# Side-chain changes in a minibinder against a DUF5615 protein

The target is a DUF5615 domain-containing protein from Halobacteria.

Target sequence: MQILADTNVPDEYVSALRGDGHTVVYSRDITQLGPEASDAAITEYAESEGYAILSTDVSDFSERDATVPILVAPQDMSGGDVRAAVARLAALPFDPAETEPIWLTGL

Starting binder sequence: QSESDVAIKLLKLAVRYVWSGSDVERREAVREMSELLRENPGIASRWVDKFKAAAETADPDERRFLNVLISLFEEFAQ

Structure prediction before any mutation:
């Protein structure tokens, strides 16, 4: 899975997901975006490049009509919990255009 | 209810089934998963092969989890 991580995502989550073979990039490291990109700019980039968005707070992206998955991992999860939840979601044949924000807790 | 919403519910129920310490919770999780599959015909047949493919490369804990889903979904794919 291709994953665009919001700035506040713990390094532990990114490291765990990369260890499972996902492509994970922080939005701040994208040349077109940079460290101060708006949520709208991040969403638009993710849609154009086919990234799921990873956030720690649903409010960052909850009011956008994104056509890519928005994954919410609260900061009290472990990297192992995030890794397992994403692996399970990646096994599903679901349509990103039909998804509400997906909370990774309980997956 | 969209197929994606049902899939996420099924995943959360399967996690409860696999990791619960309670036989009552496991039986309730299976019952709820079975009901969702009956209400959403066709999911089992479309998805079982995806779960089998994922299980081939999964670590042992994820393979155990996926095998529960495969077993349940195969009952409804026939």

All structures and binding effects here are computed predictions, not experimental findings.

## 1. Ser4Glu/Phe65Asp

In the binder's first helix, Ser4 touches target Phe94 and hydrogen-bonds to the Asp95 backbone. In its fourth, Phe65 lies against target Arg88. Is Ser4Glu/Phe65Asp predicted to make a better binder?

No, it is predicted to be poorer, so the starting sequence remains the working design. The variant cannot be placed reliably on the target, leaving no contacts to explain the loss.

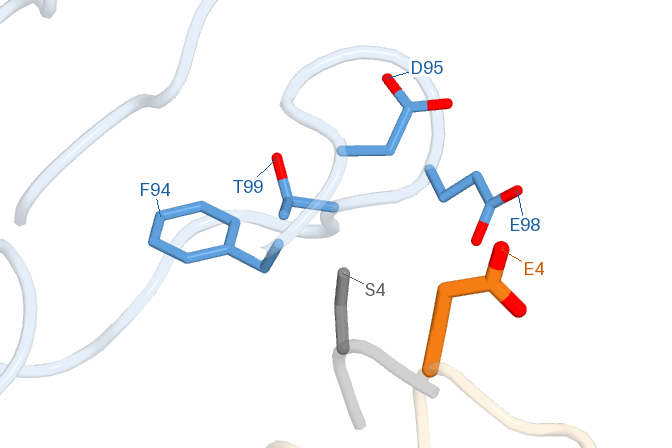
Ser4Glu overlaid on the earlier pose, with the old side chain gray, the new one orange, and target Phe94, Asp95, Glu98 and Thr99 blue. The close-ups each come from a single predicted structure, whose polar contacts are dashed; the description keeps to bonds found in a majority of the models.

## 2. Ala7Leu/Leu66Phe

Binder Ala7, in helix 1, touches target Leu92, while Leu66, in helix 4, has no consistent partner. Does Ala7Leu/Leu66Phe weaken predicted binding?

No, predicted binding is in fact far stronger, and both changes are kept. Leu7 meets target Phe94, and Phe66 covers target Ala91 and Leu92. The pair probably buries more nonpolar surface, though neither change can be credited alone.

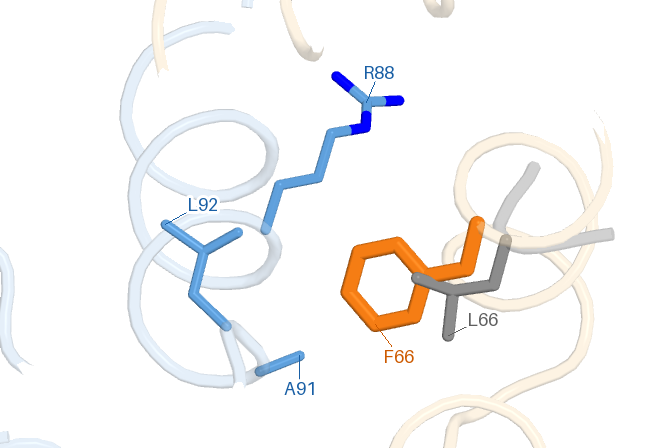
Leu66Phe near target Arg88, Ala91 and Leu92, with the old binder overlaid on the new pose.

## 3. Ala54Ile

Binder Ala54, in helix 3, rests against target Pro93. How does Ala54Ile compare with the working design?

It is modelled to bind more weakly and is dropped. Ile54 touches target Ala91 instead, and binder Phe66 loses its contact there. The branched side chain may crowd its neighbour.

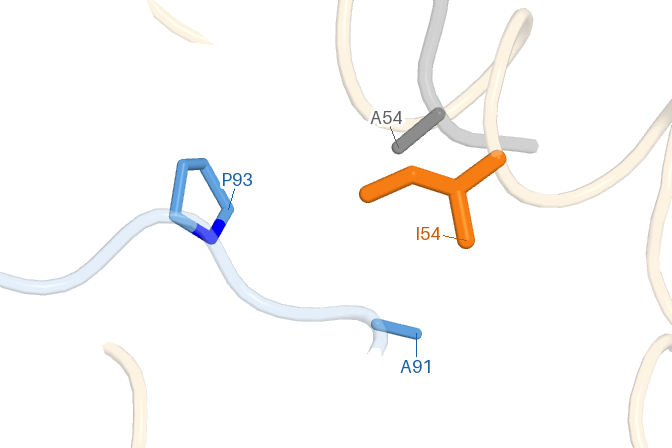
Ala54Ile beside target Ala91 and Pro93.

## 4. Val15Ile/Trp47Val

Binder Val15, in helix 1, touches target Leu107, and Trp47, in helix 3, covers target Pro93 and Phe94. Does Val15Ile/Trp47Val strengthen predicted binding?

No, computed binding gets weaker, and neither change stays. Ile15 still meets Leu107, but Val47 makes no lasting contact. Losing the broad indole ring is a plausible cause, although it is not tested separately.

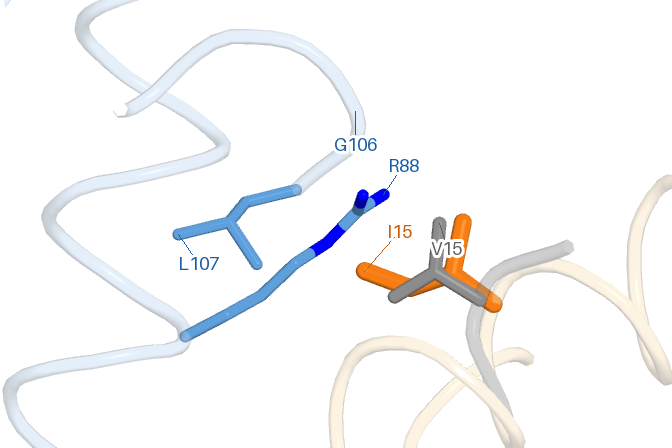
Val15Ile beside target Arg88, Gly106 and Leu107.

## 5. Asp5Ser/Phe51Ile

Binder Asp5, in helix 1, hydrogen-bonds to the backbone of target Glu100, close to that residue's negative charge. Phe51, in helix 3, touches target Leu92 and Pro93. What is the likely effect of Asp5Ser/Phe51Ile?

A gain in binding is predicted, and this becomes the working design. Ser5 only grazes the target, Ile51 keeps Pro93, and binder Ser2 and Ser4 gain hydrogen bonds to the target backbone. Either reduced repulsion or a better fit at position 51 could contribute, and this step cannot separate them.

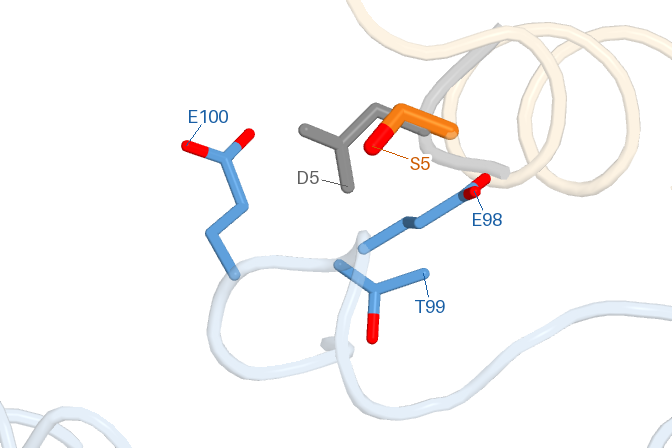
Asp5Ser beside target Glu98, Thr99 and Glu100.

## 6. Glu62Trp/Phe65Gln

Binder Glu62 and Phe65, both in helix 4, press against target Arg88, with Glu62 forming a salt bridge. Is Glu62Trp/Phe65Gln expected to make a better binder?

No, it is predicted to be far poorer and is set aside. Neither new residue holds a contact, and the binder shifts. Arg88 loses both a countercharge and an aromatic neighbour, which probably explains the drop.

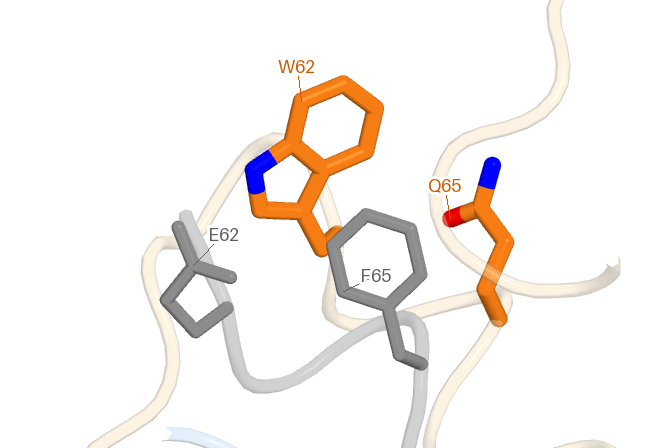
Glu62Trp/Phe65Gln with the old binder overlaid on the new pose and no target residue near enough to draw.

## 7. Lys50Ile/Phe65Trp

Binder Lys50, in helix 3, lies along target Pro93, and Phe65 meets target Arg88. Does Lys50Ile/Phe65Trp make a weaker binder in the model?

Yes, it is predicted to be much weaker, and the working design stands. No dependable bound arrangement emerges, so the structural cause is unclear.

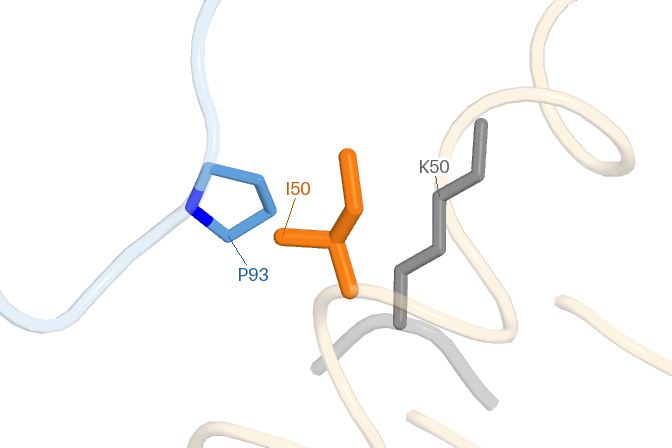
Lys50Ile beside target Pro93.

## 8. Leu7Trp/Lys50Trp

Binder Leu7 now only brushes target Leu92 and Pro93, while Lys50 rests on that proline. How does Leu7Trp/Lys50Trp compare with the working design?

It is computed to bind far more weakly and is discarded. Both rings touch Pro93, and Trp7 also reaches Leu92, but binder Ser2 and Ser4 lose their hydrogen bonds to target Glu98. The added bulk may displace the start of helix 1.

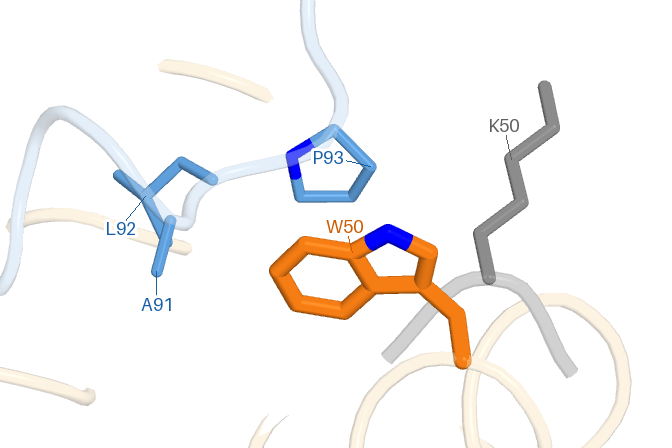
Lys50Trp beside target Ala91, Leu92 and Pro93.

## 9. Ile8Leu/Glu62Met

Binder Ile8, in helix 1, nestles among target Leu89, Phe94, Thr99 and Ile102, while Glu62 pairs with target Arg88. Does Ile8Leu/Glu62Met strengthen modelled binding?

No, predicted binding gets far weaker, so neither is kept. Leu8 reaches only target Ile102 and Leu107. Met62 touches target Arg88 and Ala91 but cannot form a salt bridge. Both the altered shape and the lost charge may matter.

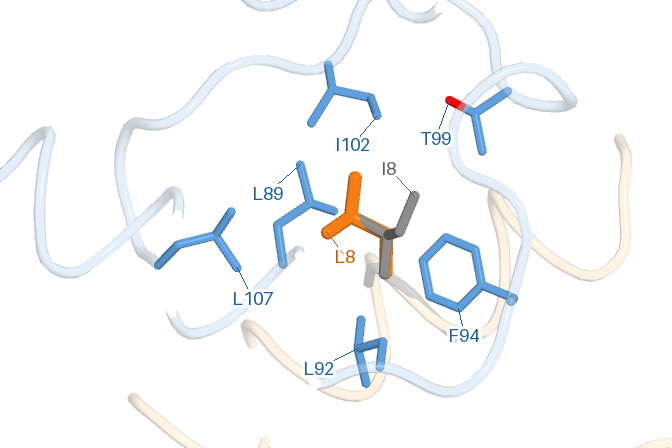
Ile8Leu among target Leu89, Leu92, Phe94, Thr99, Ile102 and Leu107.

## 10. Leu11His/Phe65Ile

Binder Leu11, in helix 1, sits against target Arg88, Leu92 and Leu107, and Phe65 flanks the same arginine. What is the likely effect of Leu11His/Phe65Ile?

A large loss in binding is expected, and the pair is dropped. His11 retains only Leu92, and Ile65 has no regular partner. Polar histidine probably suits this greasy patch poorly, while isoleucine may lack the ring's reach.

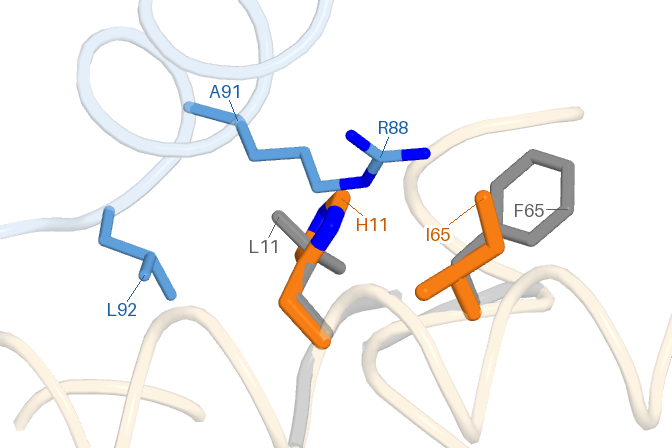
Leu11His/Phe65Ile near target Arg88, Ala91 and Leu92, with the old binder overlaid on the new pose.

## 11. Leu11Phe

Binder Leu11 spans target Arg88, Leu92 and Leu107. Is the Leu11Phe version predicted to be a better binder?

No, it is a poorer one in the model, so leucine stays. Phe11 keeps Arg88 and Leu92 but misses Leu107, and binder Val15 loses Arg88. This suggests that shape matters here as well as hydrophobicity.

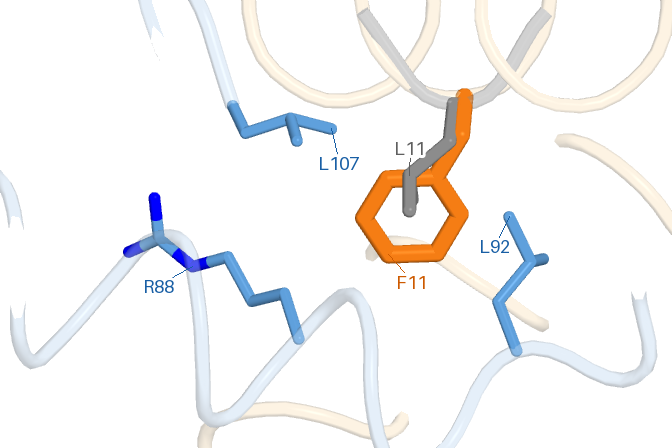
Leu11Phe beside target Arg88, Leu92 and Leu107.

## 12. Ser4Arg/Val15Gly

Binder Ser4 touches target Phe94 and hydrogen-bonds to Glu98 and the Asp95 backbone. Val15 meets target Arg88 and Leu107. Does Ser4Arg/Val15Gly weaken computed binding?

Yes, weaker binding is predicted, and both changes are left behind. Arg4 touches target Phe94, Glu98 and Ile102 and bonds to the Glu100 backbone, but Gly15 has no side chain to offer. Lost packing and glycine's tendency to loosen helices may outweigh the arginine's new contacts.

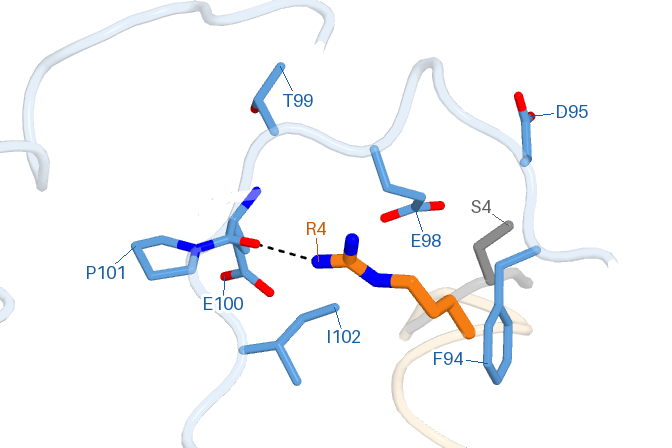
Ser4Arg near target Phe94, Asp95, Glu98, Glu100 and Ile102.

## 13. Ser5Arg/Ala54Leu

Binder Ser5 skims target Glu98, Thr99 and Glu100, while Ala54 lightly touches target Ala91 and Pro93. How does Ser5Arg/Ala54Leu compare with the working design?

It is predicted to bind far more weakly and is not kept. Arg5 forms no salt bridge despite the nearby acids. Leu54 presses on Ala91 and Pro93, while binder Phe66 loses target Leu92. As in step 3, crowding at position 54 is a possible cause.

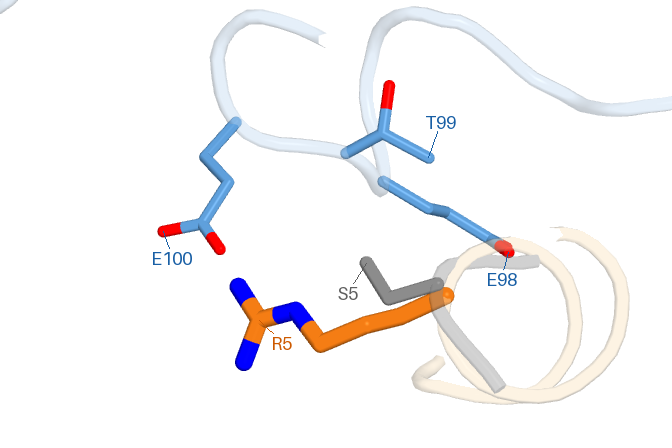
Ser5Arg beside target Glu98, Thr99 and Glu100.

## 14. Ser4Ala

Binder Ser4 lies against target Phe94 and hydrogen-bonds to Glu98 and the Asp95 backbone. Does Ser4Ala strengthen predicted binding?

No, modelled binding gets far weaker, and serine stays. Ala4 keeps Phe94 but makes neither hydrogen bond. Since only a hydroxyl is removed, that group probably helps secure the helix to the target loop.

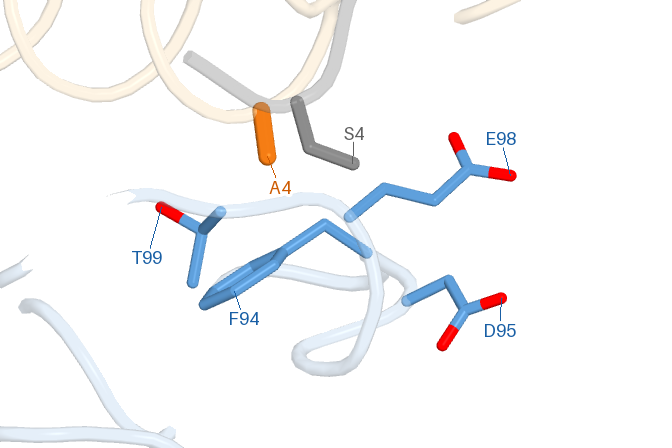
Ser4Ala beside target Phe94, Asp95, Glu98 and Thr99.

## 15. Lys50Arg

Binder Lys50 leans on target Pro93. What is the likely effect of Lys50Arg?

No real change in binding is predicted, so lysine remains. Arg50 makes the same contact, presumably because either residue can lay its flexible hydrocarbon stem against the proline.

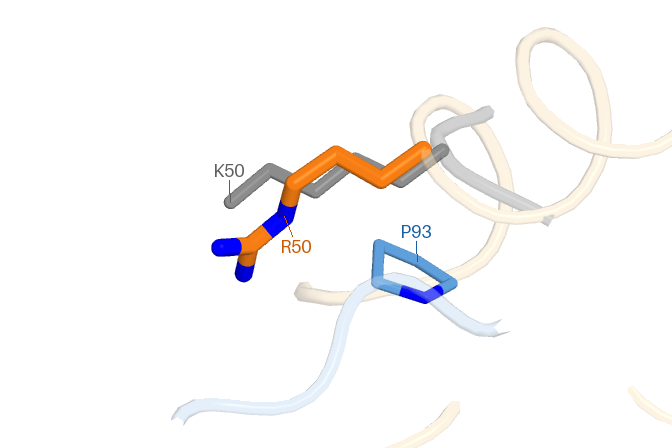
Lys50Arg beside target Pro93.

## 16. Ser5Asp

Binder Ser5 makes only glancing contact with target Glu98, Thr99 and Glu100. Is Ser5Asp, which restores the starting residue, predicted to make a better binder?

Yes, it is the better binder in the model and becomes the working design. Asp5 settles against Thr99 and Glu100 and regains the Glu100 backbone hydrogen bond, apparently outweighing the charge repulsion. This points to Phe51Ile as the source of the gain in step 5.

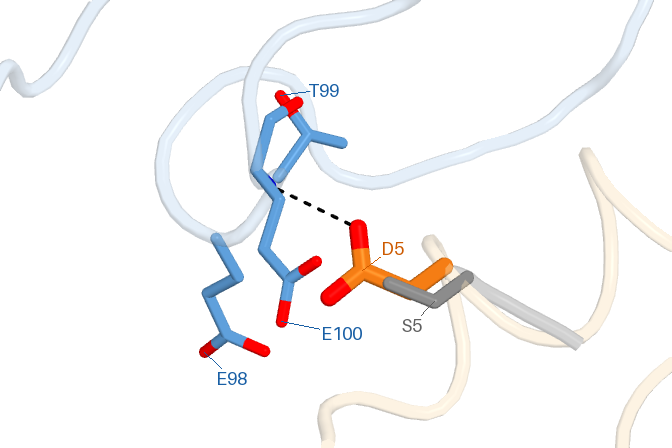
Ser5Asp beside target Glu98, Thr99 and Glu100.

## 17. Ser4Leu/Glu62Tyr

Binder Ser4 touches target Phe94 and bonds to the Asp95 backbone, while Glu62 forms its salt bridge with target Arg88. Does Ser4Leu/Glu62Tyr weaken predicted binding?

Yes, computed binding is far weaker, and neither change stays. Leu4 touches Phe94, and Tyr62 meets target Ala87 and Arg88. Such packing seems a poor substitute for the hydrogen bond and salt bridge.

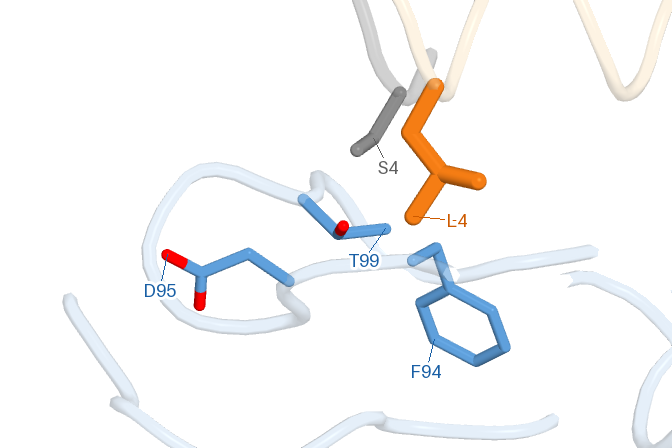
Ser4Leu beside target Phe94, Asp95 and Thr99.

## 18. Phe66Gln

Binder Phe66 covers target Ala91 and Leu92. How does Phe66Gln compare with the working design?

It is predicted to bind about equally well, and phenylalanine is retained. Gln66 hydrogen-bonds to the Ala91 backbone, which may offset the lost nonpolar contact.

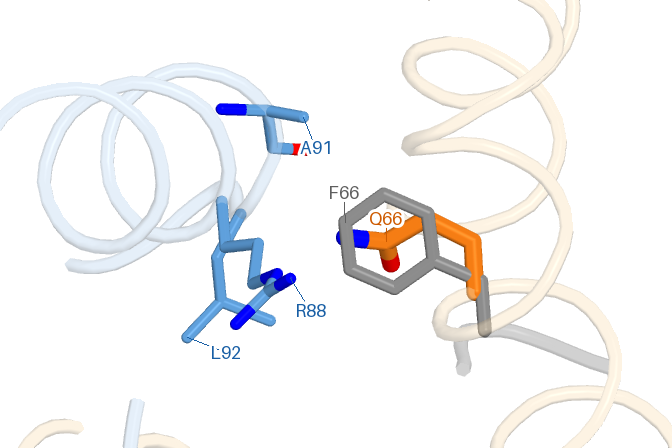
Phe66Gln beside target Arg88, Ala91 and Leu92.

## What this target wants from a binder

The best design overall comes from step 16. It carries Ala7Leu/Phe51Ile/Leu66Phe and is predicted to bind far better than the start, with a confidently modelled interface.

Final binder sequence: QSESDVLIKLLKLAVRYVWSGSDVERREAVREMSELLRENPGIASRWVDKIKAAAETADPDERRFFNVLISLFEEFAQ

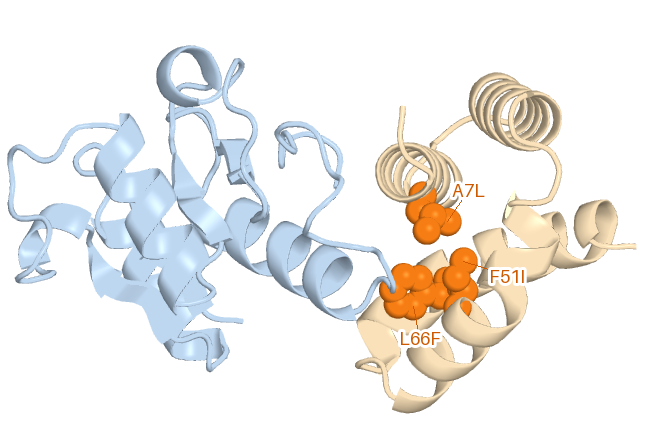
The final complex, with the target pale blue, the binder pale orange and side chains that differ from the start as orange spheres.

The predictions favor aliphatic side chains at binder positions 8, 11 and 15, facing target Leu89, Leu92, Phe94, Ile102 and Leu107. Nearby, they favor short polar residues, Ser4 and Asp5, that hydrogen-bond to the target's loop backbone. Around target Pro93 they favor binder Trp47, Ile51 and a small Ala54, and at target Arg88 an acidic Glu62 beside Phe65. Binder position 50 accepts lysine or arginine, and position 66 phenylalanine or glutamine.

Support for positions 7, 8, 15, 47, 62 and 65 comes only from paired changes and is less certain. Overall, the predictions favor avoiding extra bulk at 54, rings at 11, loss of the hydroxyl at 4 and loss of the salt bridge at 62.